User: The target is a DUF1540 domain-containing protein from Bacillota, possibly just one domain of it: MAELTCSVNTCASHNGGYCCRNSIKIDGHSAVMKDQTFCGSFQQKTGGAVNAACGSTPNPHMEIRCSASHCAHNQGGHCSAENVTVSGGSVTEMTETICDSFEAR

The starting binder is a nanobody, numbered sequentially along its chain: QVQLVESGGGLVQPGGSLRLSCAASGFTFSDYGMNWYRQVPGQGLEWVTSIFTKGRTRYADSVKGRFTVSRDNPKSTVSLQMNSLKPEDTGVYYCMARDAYNGDDFHWGQGTQVTVSS

Backbone model:
Amino acid sequence: MAELTCSVNTCASHNGGYCCRNSIKIDGHSAVMKDQTFCGSFQQKTGGAVNAACGSTPNPHMEIRCSASHCAHNQGGHCSAENVTVSGGSVTEMTETICDSFEAR
Amino acid sequence: QVQLVESGGGLVQPGGSLRLSCAASGFTFSDYGMNWYRQVPGQGLEWVTSIFTKGRTRYADSVKGRFTVSRDNPKSTVSLQMNSLKPEDTGVYYCMARDAYNGDDFHWGQGTQVTVSS
């Protein structure tokens, strides 16, 4: 389990700098730099629908699956970091998101 | 099949300008985010800028305000206008295409040399 903070405020699961999902996946199998990573669980908010399970108490501790095999924190497809930051801000595509905690081996 | 061909590199004095171009073929260009990277002597590979499928741009802090990325989807090209060039901008500049629907699908060009020297 890791503490996740996330600045992607256009994601349906985003609440107050945290993610309301119980788990996420970081993708970027070929990534050798952090800008080549992305949150594969990103879903853009639409005008009508938001994640109703995203209450006033976000889940800061979650399972982080990761396909970025060149990251020093990736252990068997899971993130071993204690703290993970996902960034991007007001993006519309999942590949605009970045795992800021990526460290090349 | 997939090809990315960079052009426009050369030798320029500090304070000068260059415009790089990357011609793409073999894929649906409008579905790909386009990126510029550079290999700087002694510092390794560095991300320079990205332009996403809908035209949003991002720049490394070291080039922000001096470089401008643009794309021309009908011509399947991406361009990098480099102004106020500095010696530290010297390197081999690579174009990279990344599928917006499959972010693990990367394609790299062969690079074009930019040299900024007095």

Where do they meet?

Expert: The site is mostly target loops, around His29 to Phe38 and Ser90 to Glu93, plus a short helix from Met94 to Glu96. The nanobody's framework residues Tyr37, Leu45 and Trp47 cover target Met33, Asp35 and Gln36. CDR2 faces target Glu93 and Glu96, while CDR3 reaches target His29, Ser30, Gln36 and Thr95. All structures and binding effects described here are computed predictions, not measurements.

User: What happens with Arg98Phe and Phe106Ile, both in CDR3?

Expert: This variant scores far below the starting design, which remains the current lead. Arg98 hydrogen-bonds to the backbone of target Asp35 and Gln36, which phenylalanine's side chain cannot do, and Phe106 rests on target Ser30 and Gln36. The variant has no reliable predicted placement, so its new contacts are unknown.

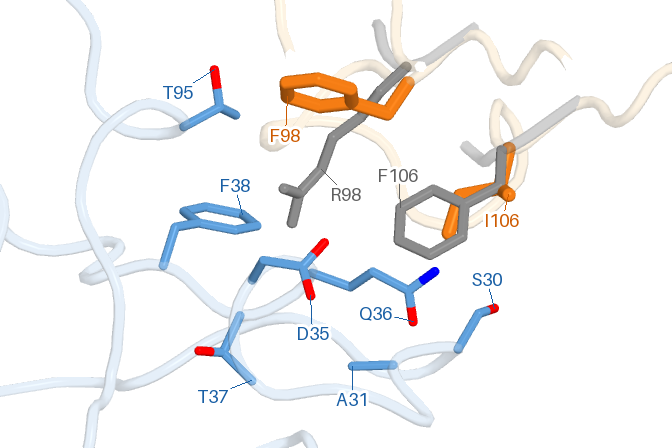
Arg98Phe and Phe106Ile are overlaid on the starting pose near target Asp35 and Gln36, with old side chains gray, new ones orange and target residues blue. Dashes in these pictures mark polar contacts in a single prediction; a bond that most other predictions lack is treated as absent in the text.

User: How about Thr53Leu in CDR2 with Gly103Asn in CDR3?

Expert: That scores below the current lead. Thr53 hydrogen-bonds to target Glu93, while Gly103 only grazes target Phe38 and Thr95. The new pose is uncertain, but leucine lacks threonine's hydroxyl, a plausible cost beside a carboxylate.

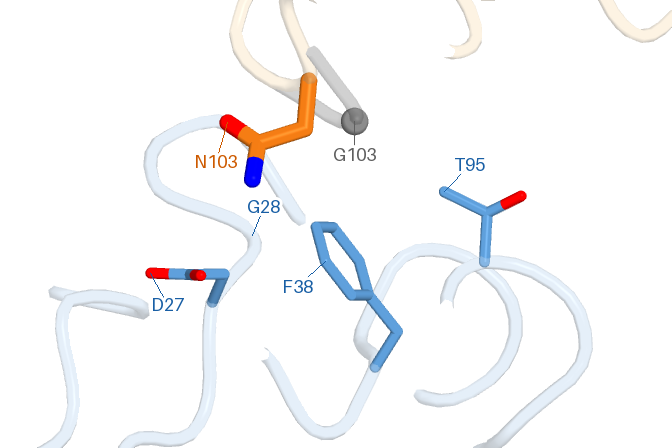
Gly103Asn is shown with target Asp27, Gly28, Phe38 and Thr95.

User: And Phe52Leu with Arg56Asn, both in CDR2?

Expert: The pair falls far below the current lead. Phe52 lies against target Glu96, and Arg56 forms a salt bridge with that glutamate and a hydrogen bond to the target's Ser90 backbone. No dependable pose emerges, though a smaller leucine and a short, neutral asparagine would probably weaken the hold on Glu96.

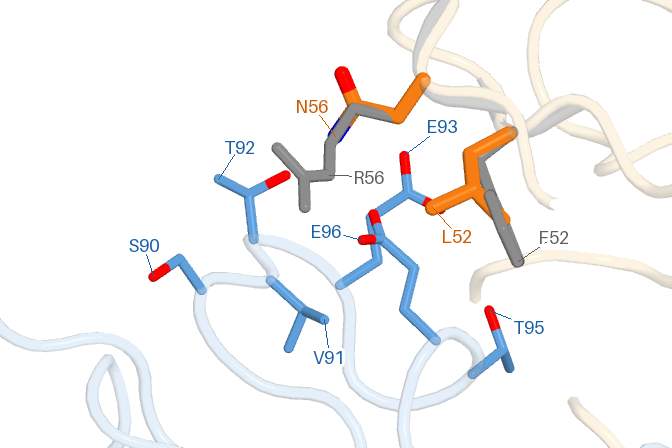
Phe52Leu and Arg56Asn are superimposed on the starting pose beside target Ser90 and Glu96.

User: What do Asp104Gly and Phe106Ile do in CDR3?

Expert: Together they score above the starting design and become the current lead. Asp104 hydrogen-bonds to the backbone of target Gly28 and His29, but sits close to the negative charge of target Asp27. Glycine gives up those bonds and barely brushes the target, so relief of repulsion is a possible explanation. Ile106 keeps the packing on target Ser30 and Gln36.

Elsewhere, binder Met96 settles against target Gln36, the binder's Lys54 backbone bonds to target Glu93, and Arg98 bonds to the target's Thr95 backbone, while Thr53 loses its packing on Glu93. Neither substitution can be credited alone.

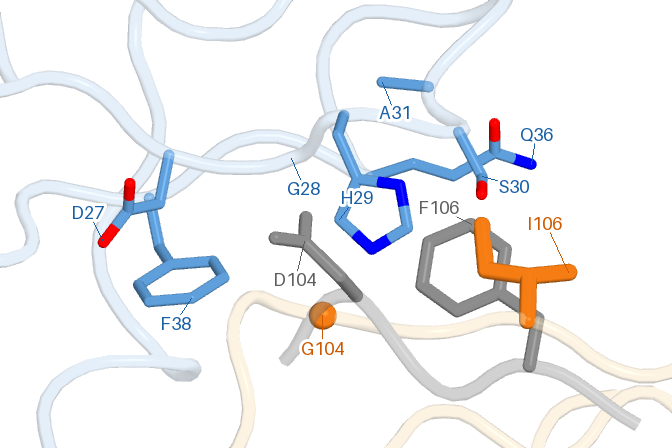
Asp104Gly and Phe106Ile appear with target Asp27, His29, Ser30 and Gln36.

User: From there, what about Ala100Asp and Ile106Leu?

Expert: They score far below the current lead. Ala100 in CDR3 skims target Glu93, Met94 and Thr95, so aspartate might bring a negative charge too near the glutamate. Leucine also reshapes the side chain lying on target Ser30 and Gln36. With no trustworthy pose, either could be responsible.

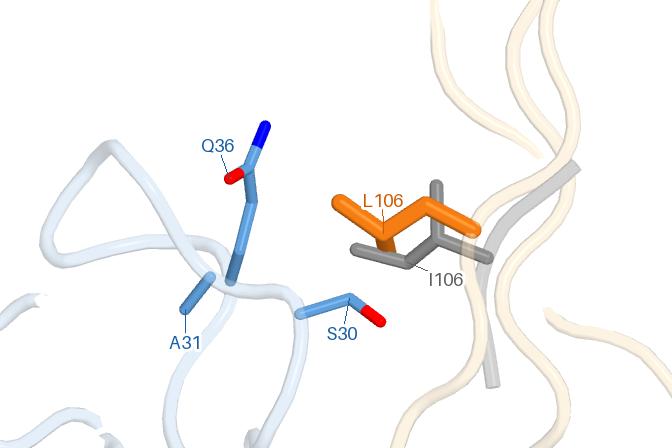
Ile106Leu is shown beside target Ser30, Ala31 and Gln36.

User: How do Met96Pro and Asp99Trp fare in CDR3?

Expert: The variant lands far below the current lead. Met96 packs against target Gln36, and Asp99 only just reaches target Thr95. The new contacts cannot be assigned, but proline removes a backbone hydrogen-bond donor at the loop's base and tryptophan adds much bulk, so the loop may change shape.

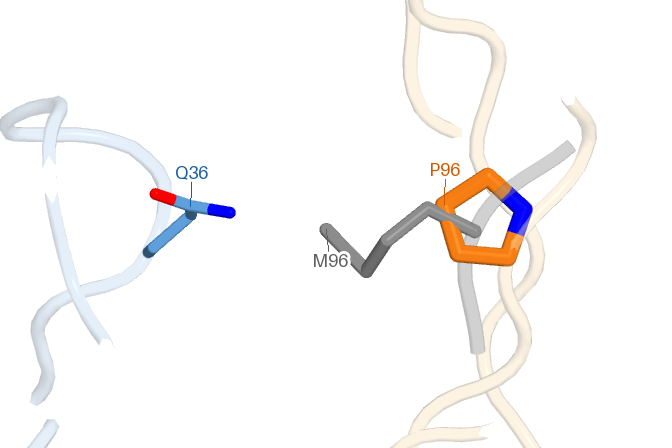
Met96Pro is shown next to target Gln36.

User: What about Arg58Asn in CDR2 with Gly103Trp?

Expert: This scores far below the current lead. Arg58 lies along target Glu96 and hydrogen-bonds to its backbone, a reach asparagine probably lacks. Gly103 skirts target Asp27 to His29 and Phe38, where tryptophan may not fit. Both ideas are inferences, since the pose is unresolved.

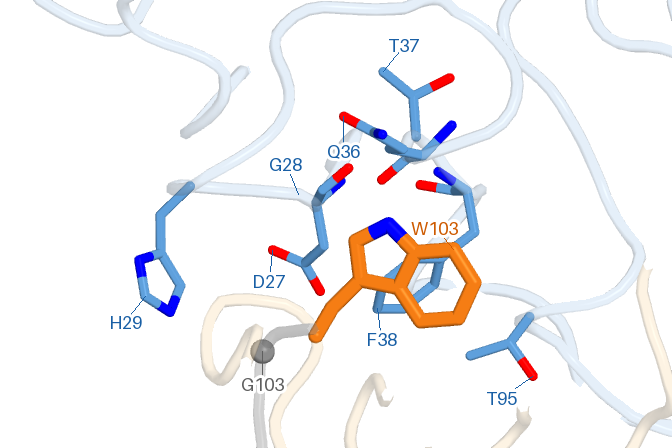
Gly103Trp is overlaid on the current lead's pose near target Asp27, His29 and Phe38.

User: And Arg98His with Gly104Tyr?

Expert: It comes in far below the current lead. Arg98 bonds to the backbone of target Asp35, Gln36 and Thr95, a span the shorter histidine is unlikely to cover. Tyrosine adds a large ring where Gly104 passes target Ser30 and Phe38. No firm placement is predicted to separate these effects.

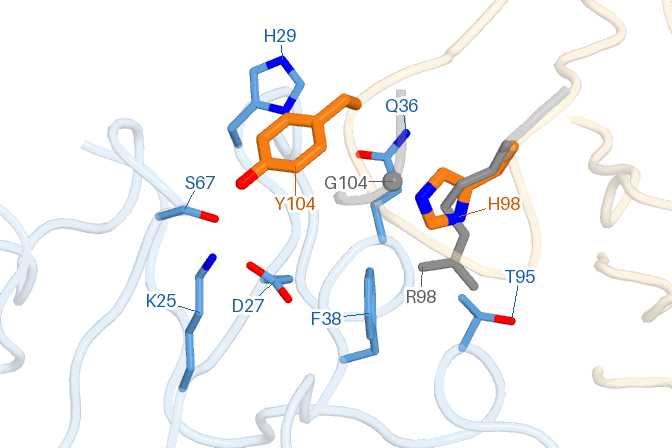
Arg98His and Gly104Tyr appear with target Asp27, His29, Gln36, Phe38 and Thr95.

User: What comes of Arg98Phe with Asp99Ser?

Expert: This variant scores above the current lead and replaces it. Phe98 trades arginine's hydrogen bonds for packing on target Gln36, Phe38 and Thr95, a patch whose aromatic ring and methyl group could suit a nonpolar partner. Ser99 makes only glancing contact. Further along CDR3, Ala100 now packs on target Phe38, and the backbones of Asn102 and Gly103 hydrogen-bond to target His29.

Arg98Phe was also in the first variant, which scores far below the start. There the binder still has Asp99 and Asp104, so the ring's value may depend on the surrounding loop.

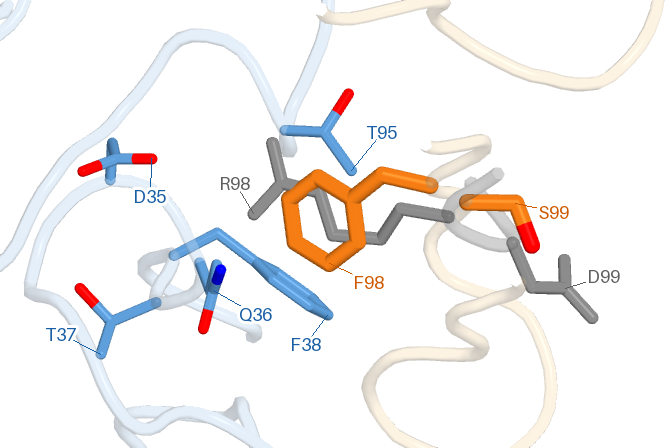
Arg98Phe and Asp99Ser are shown with target Gln36, Phe38 and Thr95.

User: How does Phe52Leu do alongside Phe98Val?

Expert: The result is far below the current lead, and no pose is well supported. Both substitutions swap a ring for a smaller aliphatic group, Phe52 against target Glu96 and Phe98 against target Gln36, Phe38 and Thr95. Being hydrophobic may not be enough without the ring's size and flatness.

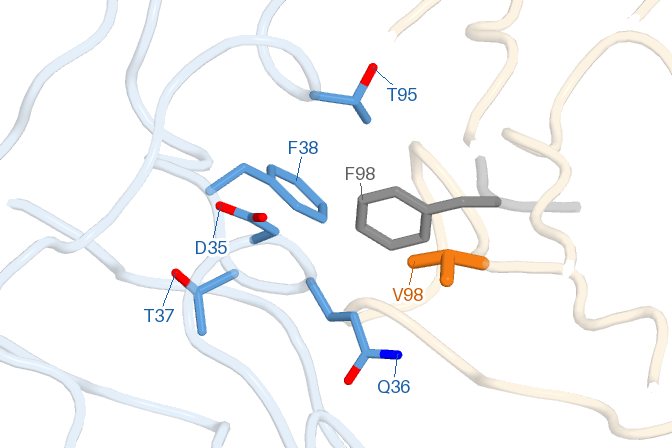
Phe98Val is shown facing target Gln36, Phe38 and Thr95.

User: What about Phe98Asp and Ile106Gly?

Expert: These score far below the current lead. Phe98 and Ile106 both pack on target Gln36. Aspartate would put a charge beside target Phe38 and near Asp35, while glycine leaves no side chain to cover target Ser30. Those are likely costs, though the variant's placement is uncertain.

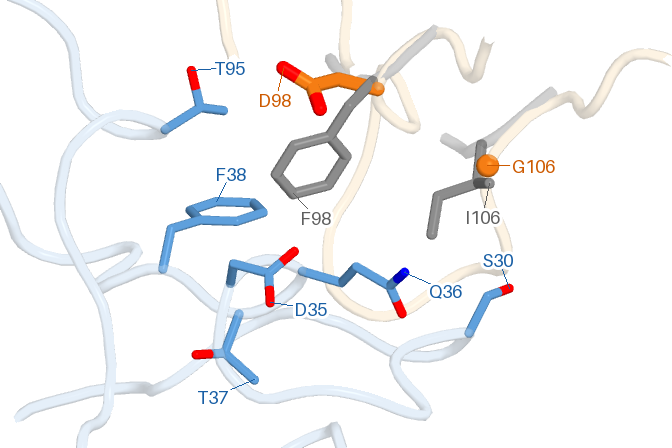
Phe98Asp and Ile106Gly are superimposed on the current lead's pose near target Ser30, Gln36 and Phe38.

User: And Thr53His with Arg58Tyr in CDR2?

Expert: That variant sits far below the current lead. Thr53 hydrogen-bonds to target Glu93, and Arg58 to the backbone of target Gly88 and Glu96. The replacements are polar too, but their rigid rings may misplace the bonding groups, and tyrosine loses a positive charge beside an acidic patch. There is no reliable pose to confirm this.

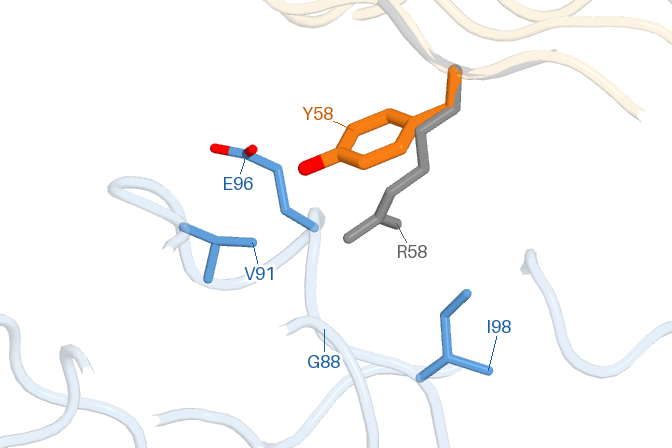
Arg58Tyr is overlaid on the current lead's pose by target Gly88, Val91, Glu96 and Ile98.

User: What happens with Thr53Val and Ile106Phe?

Expert: The pair scores below the current lead. Valine resembles threonine in shape but has no hydroxyl. It keeps the backbone hydrogen bond to target Glu93 and loses the side-chain bond and packing. Phe106 covers target Ala31 as well as Ser30 and Gln36, and binder Lys54 gains packing on Glu93. The missing hydroxyl is a plausible cause, although it is not isolated.

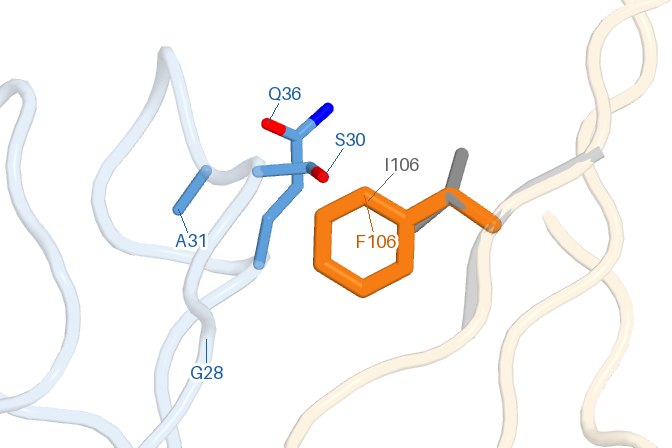
Ile106Phe appears with target Gly28, Ser30, Ala31 and Gln36.

User: How about Gly33Ala in CDR1 with Gly103Asp?

Expert: This scores above the current lead and is carried forward. Gly33 has no steady contact, and alanine just brushes target Thr95. Asp103 keeps glycine's backbone hydrogen bonding with target Gly28 and His29, adds a salt bridge to target Lys25, and packs on target Asp27 and Ser67. The salt bridge may outweigh the like charge of nearby Asp27, but Ala33 could also contribute.

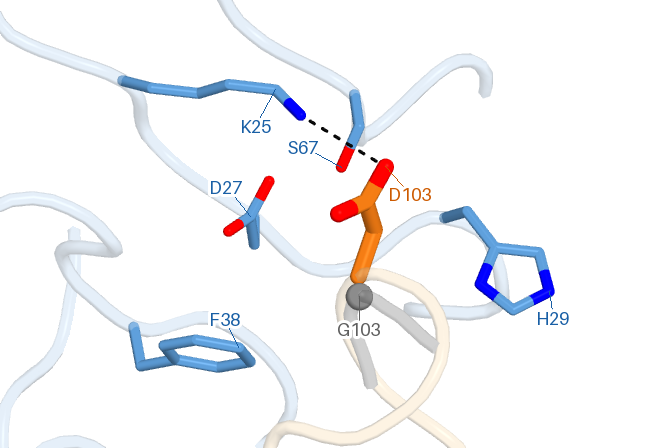
Gly103Asp is shown with target Lys25, Asp27, His29 and Ser67.

User: What do Phe98Leu and Ser99Ile give?

Expert: They give a score far below the current lead. Leucine offers less flat surface than Phe98 to target Gln36, Phe38 and Thr95. Isoleucine adds branched bulk where Ser99 hardly meets the target, which might disturb the loop. The new contacts remain unresolved.

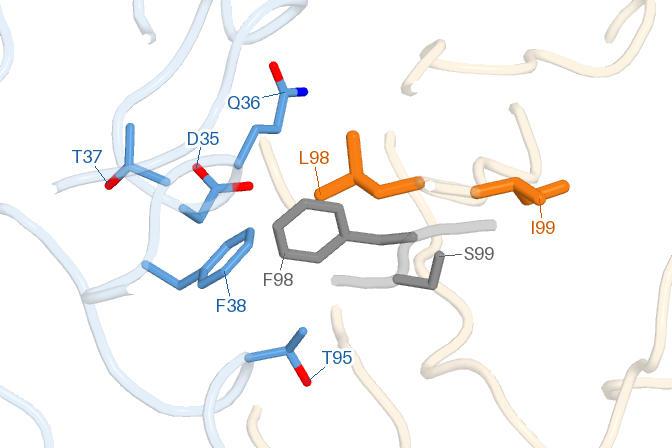
Phe98Leu and Ser99Ile are laid over the current lead's pose near target Gln36, Phe38 and Thr95.

User: And Lys54Thr in CDR2 with Phe98Tyr?

Expert: The variant scores far below the current lead. Tyr98 retains the ring's packing and adds hydrogen bonds to the backbone of target Gln36 and Thr37. Thr54, however, loses lysine's packing and backbone bond with target Glu93. Binder Thr53 loses its backbone bond there too, although Phe52 gains packing on that glutamate. A looser hold on Glu93 may be part of the cost.

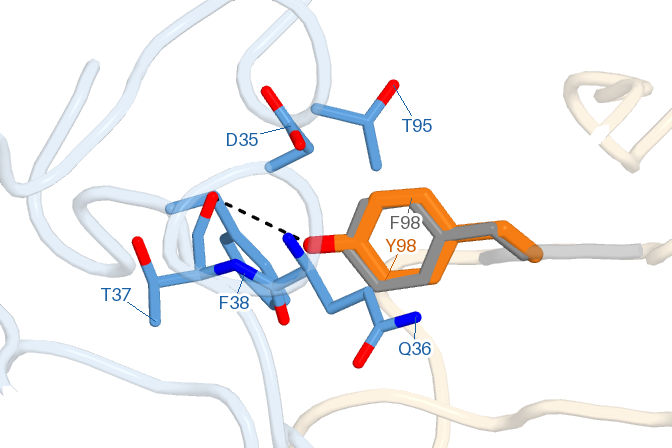
Phe98Tyr is shown with target Gln36, Thr37, Phe38 and Thr95.

User: What if Phe98Tyr comes with Gly104Arg?

Expert: That also falls far below the current lead, this time without a dependable pose. Tyrosine adds a hydroxyl to the ring lying on target Gln36, Phe38 and Thr95. Arginine puts a long, charged chain where Gly104 slips past target His29, Ser30 and Phe38, and may crowd the loop.

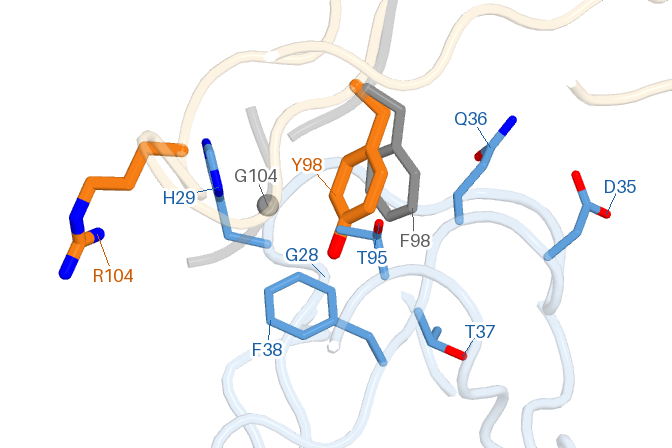
Phe98Tyr and Gly104Arg are overlaid on the current lead's pose near target His29, Gln36 and Phe38.

User: And Phe98Tyr with Ser99Gln?

Expert: It scores far below the current lead. Tyr98 again keeps the packing and bonds to the backbone of target Gln36 and Thr37. Gln99 grazes target Thr95 but no longer Phe38, and binder Arg58 loses its packing on target Glu96. These small shifts do not explain so large a drop. Every Tyr98 variant fares poorly, hinting that the hydroxyl is unwelcome, though it always comes with another substitution.

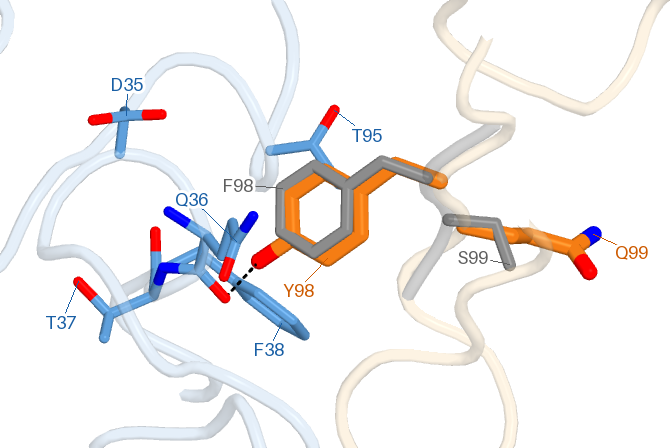
Phe98Tyr and Ser99Gln appear with target Gln36, Thr37, Phe38 and Thr95.

User: Which design is best overall?

Expert: The one carrying Gly33Ala, Arg98Phe, Asp99Ser, Gly103Asp, Asp104Gly and Phe106Ile scores far above the start and has a confidently predicted interface. Its sequence is: QVQLVESGGGLVQPGGSLRLSCAASGFTFSDYAMNWYRQVPGQGLEWVTSIFTKGRTRYADSVKGRFTVSRDNPKSTVSLQMNSLKPEDTGVYYCMAFSAYNDGDIHWGQGTQVTVSS

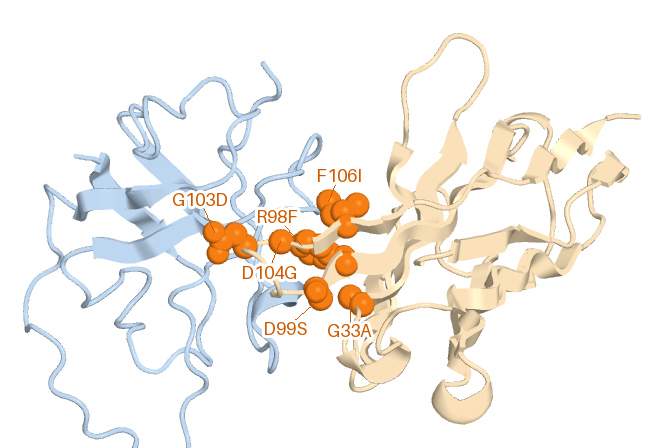
The whole final complex shows the target in pale blue and the binder in pale orange, with side chains that differ from the start as orange spheres.

User: So what does this target want from a binder?

Expert: The predictions favor a polar, positively charged CDR2 against target Glu93 and Glu96, with the hydroxyl of Thr53, the long chains of Lys54, Arg56 and Arg58, and the ring of Phe52. Framework Tyr37, Leu45 and Trp47 cover target Met33, Asp35 and Gln36, though they are never varied.

In CDR3, they favor nonpolar packing around target Gln36 from Met96, Phe98 and Ile106, with Phe98 also meeting target Phe38 and Thr95. Small residues suit binder positions 99, 100 and 104, and aspartate at 103 can reach target Lys25 while the loop's backbone bonds to target His29.

They disfavor losing the CDR2 hydroxyl or positive charges, shrinking Phe98 or giving it a hydroxyl, proline at 96, bulk at 99 or 104, tryptophan at 103, and acidic residues at 100 or 104. Because the substitutions all come in pairs, each single-position preference remains an inference.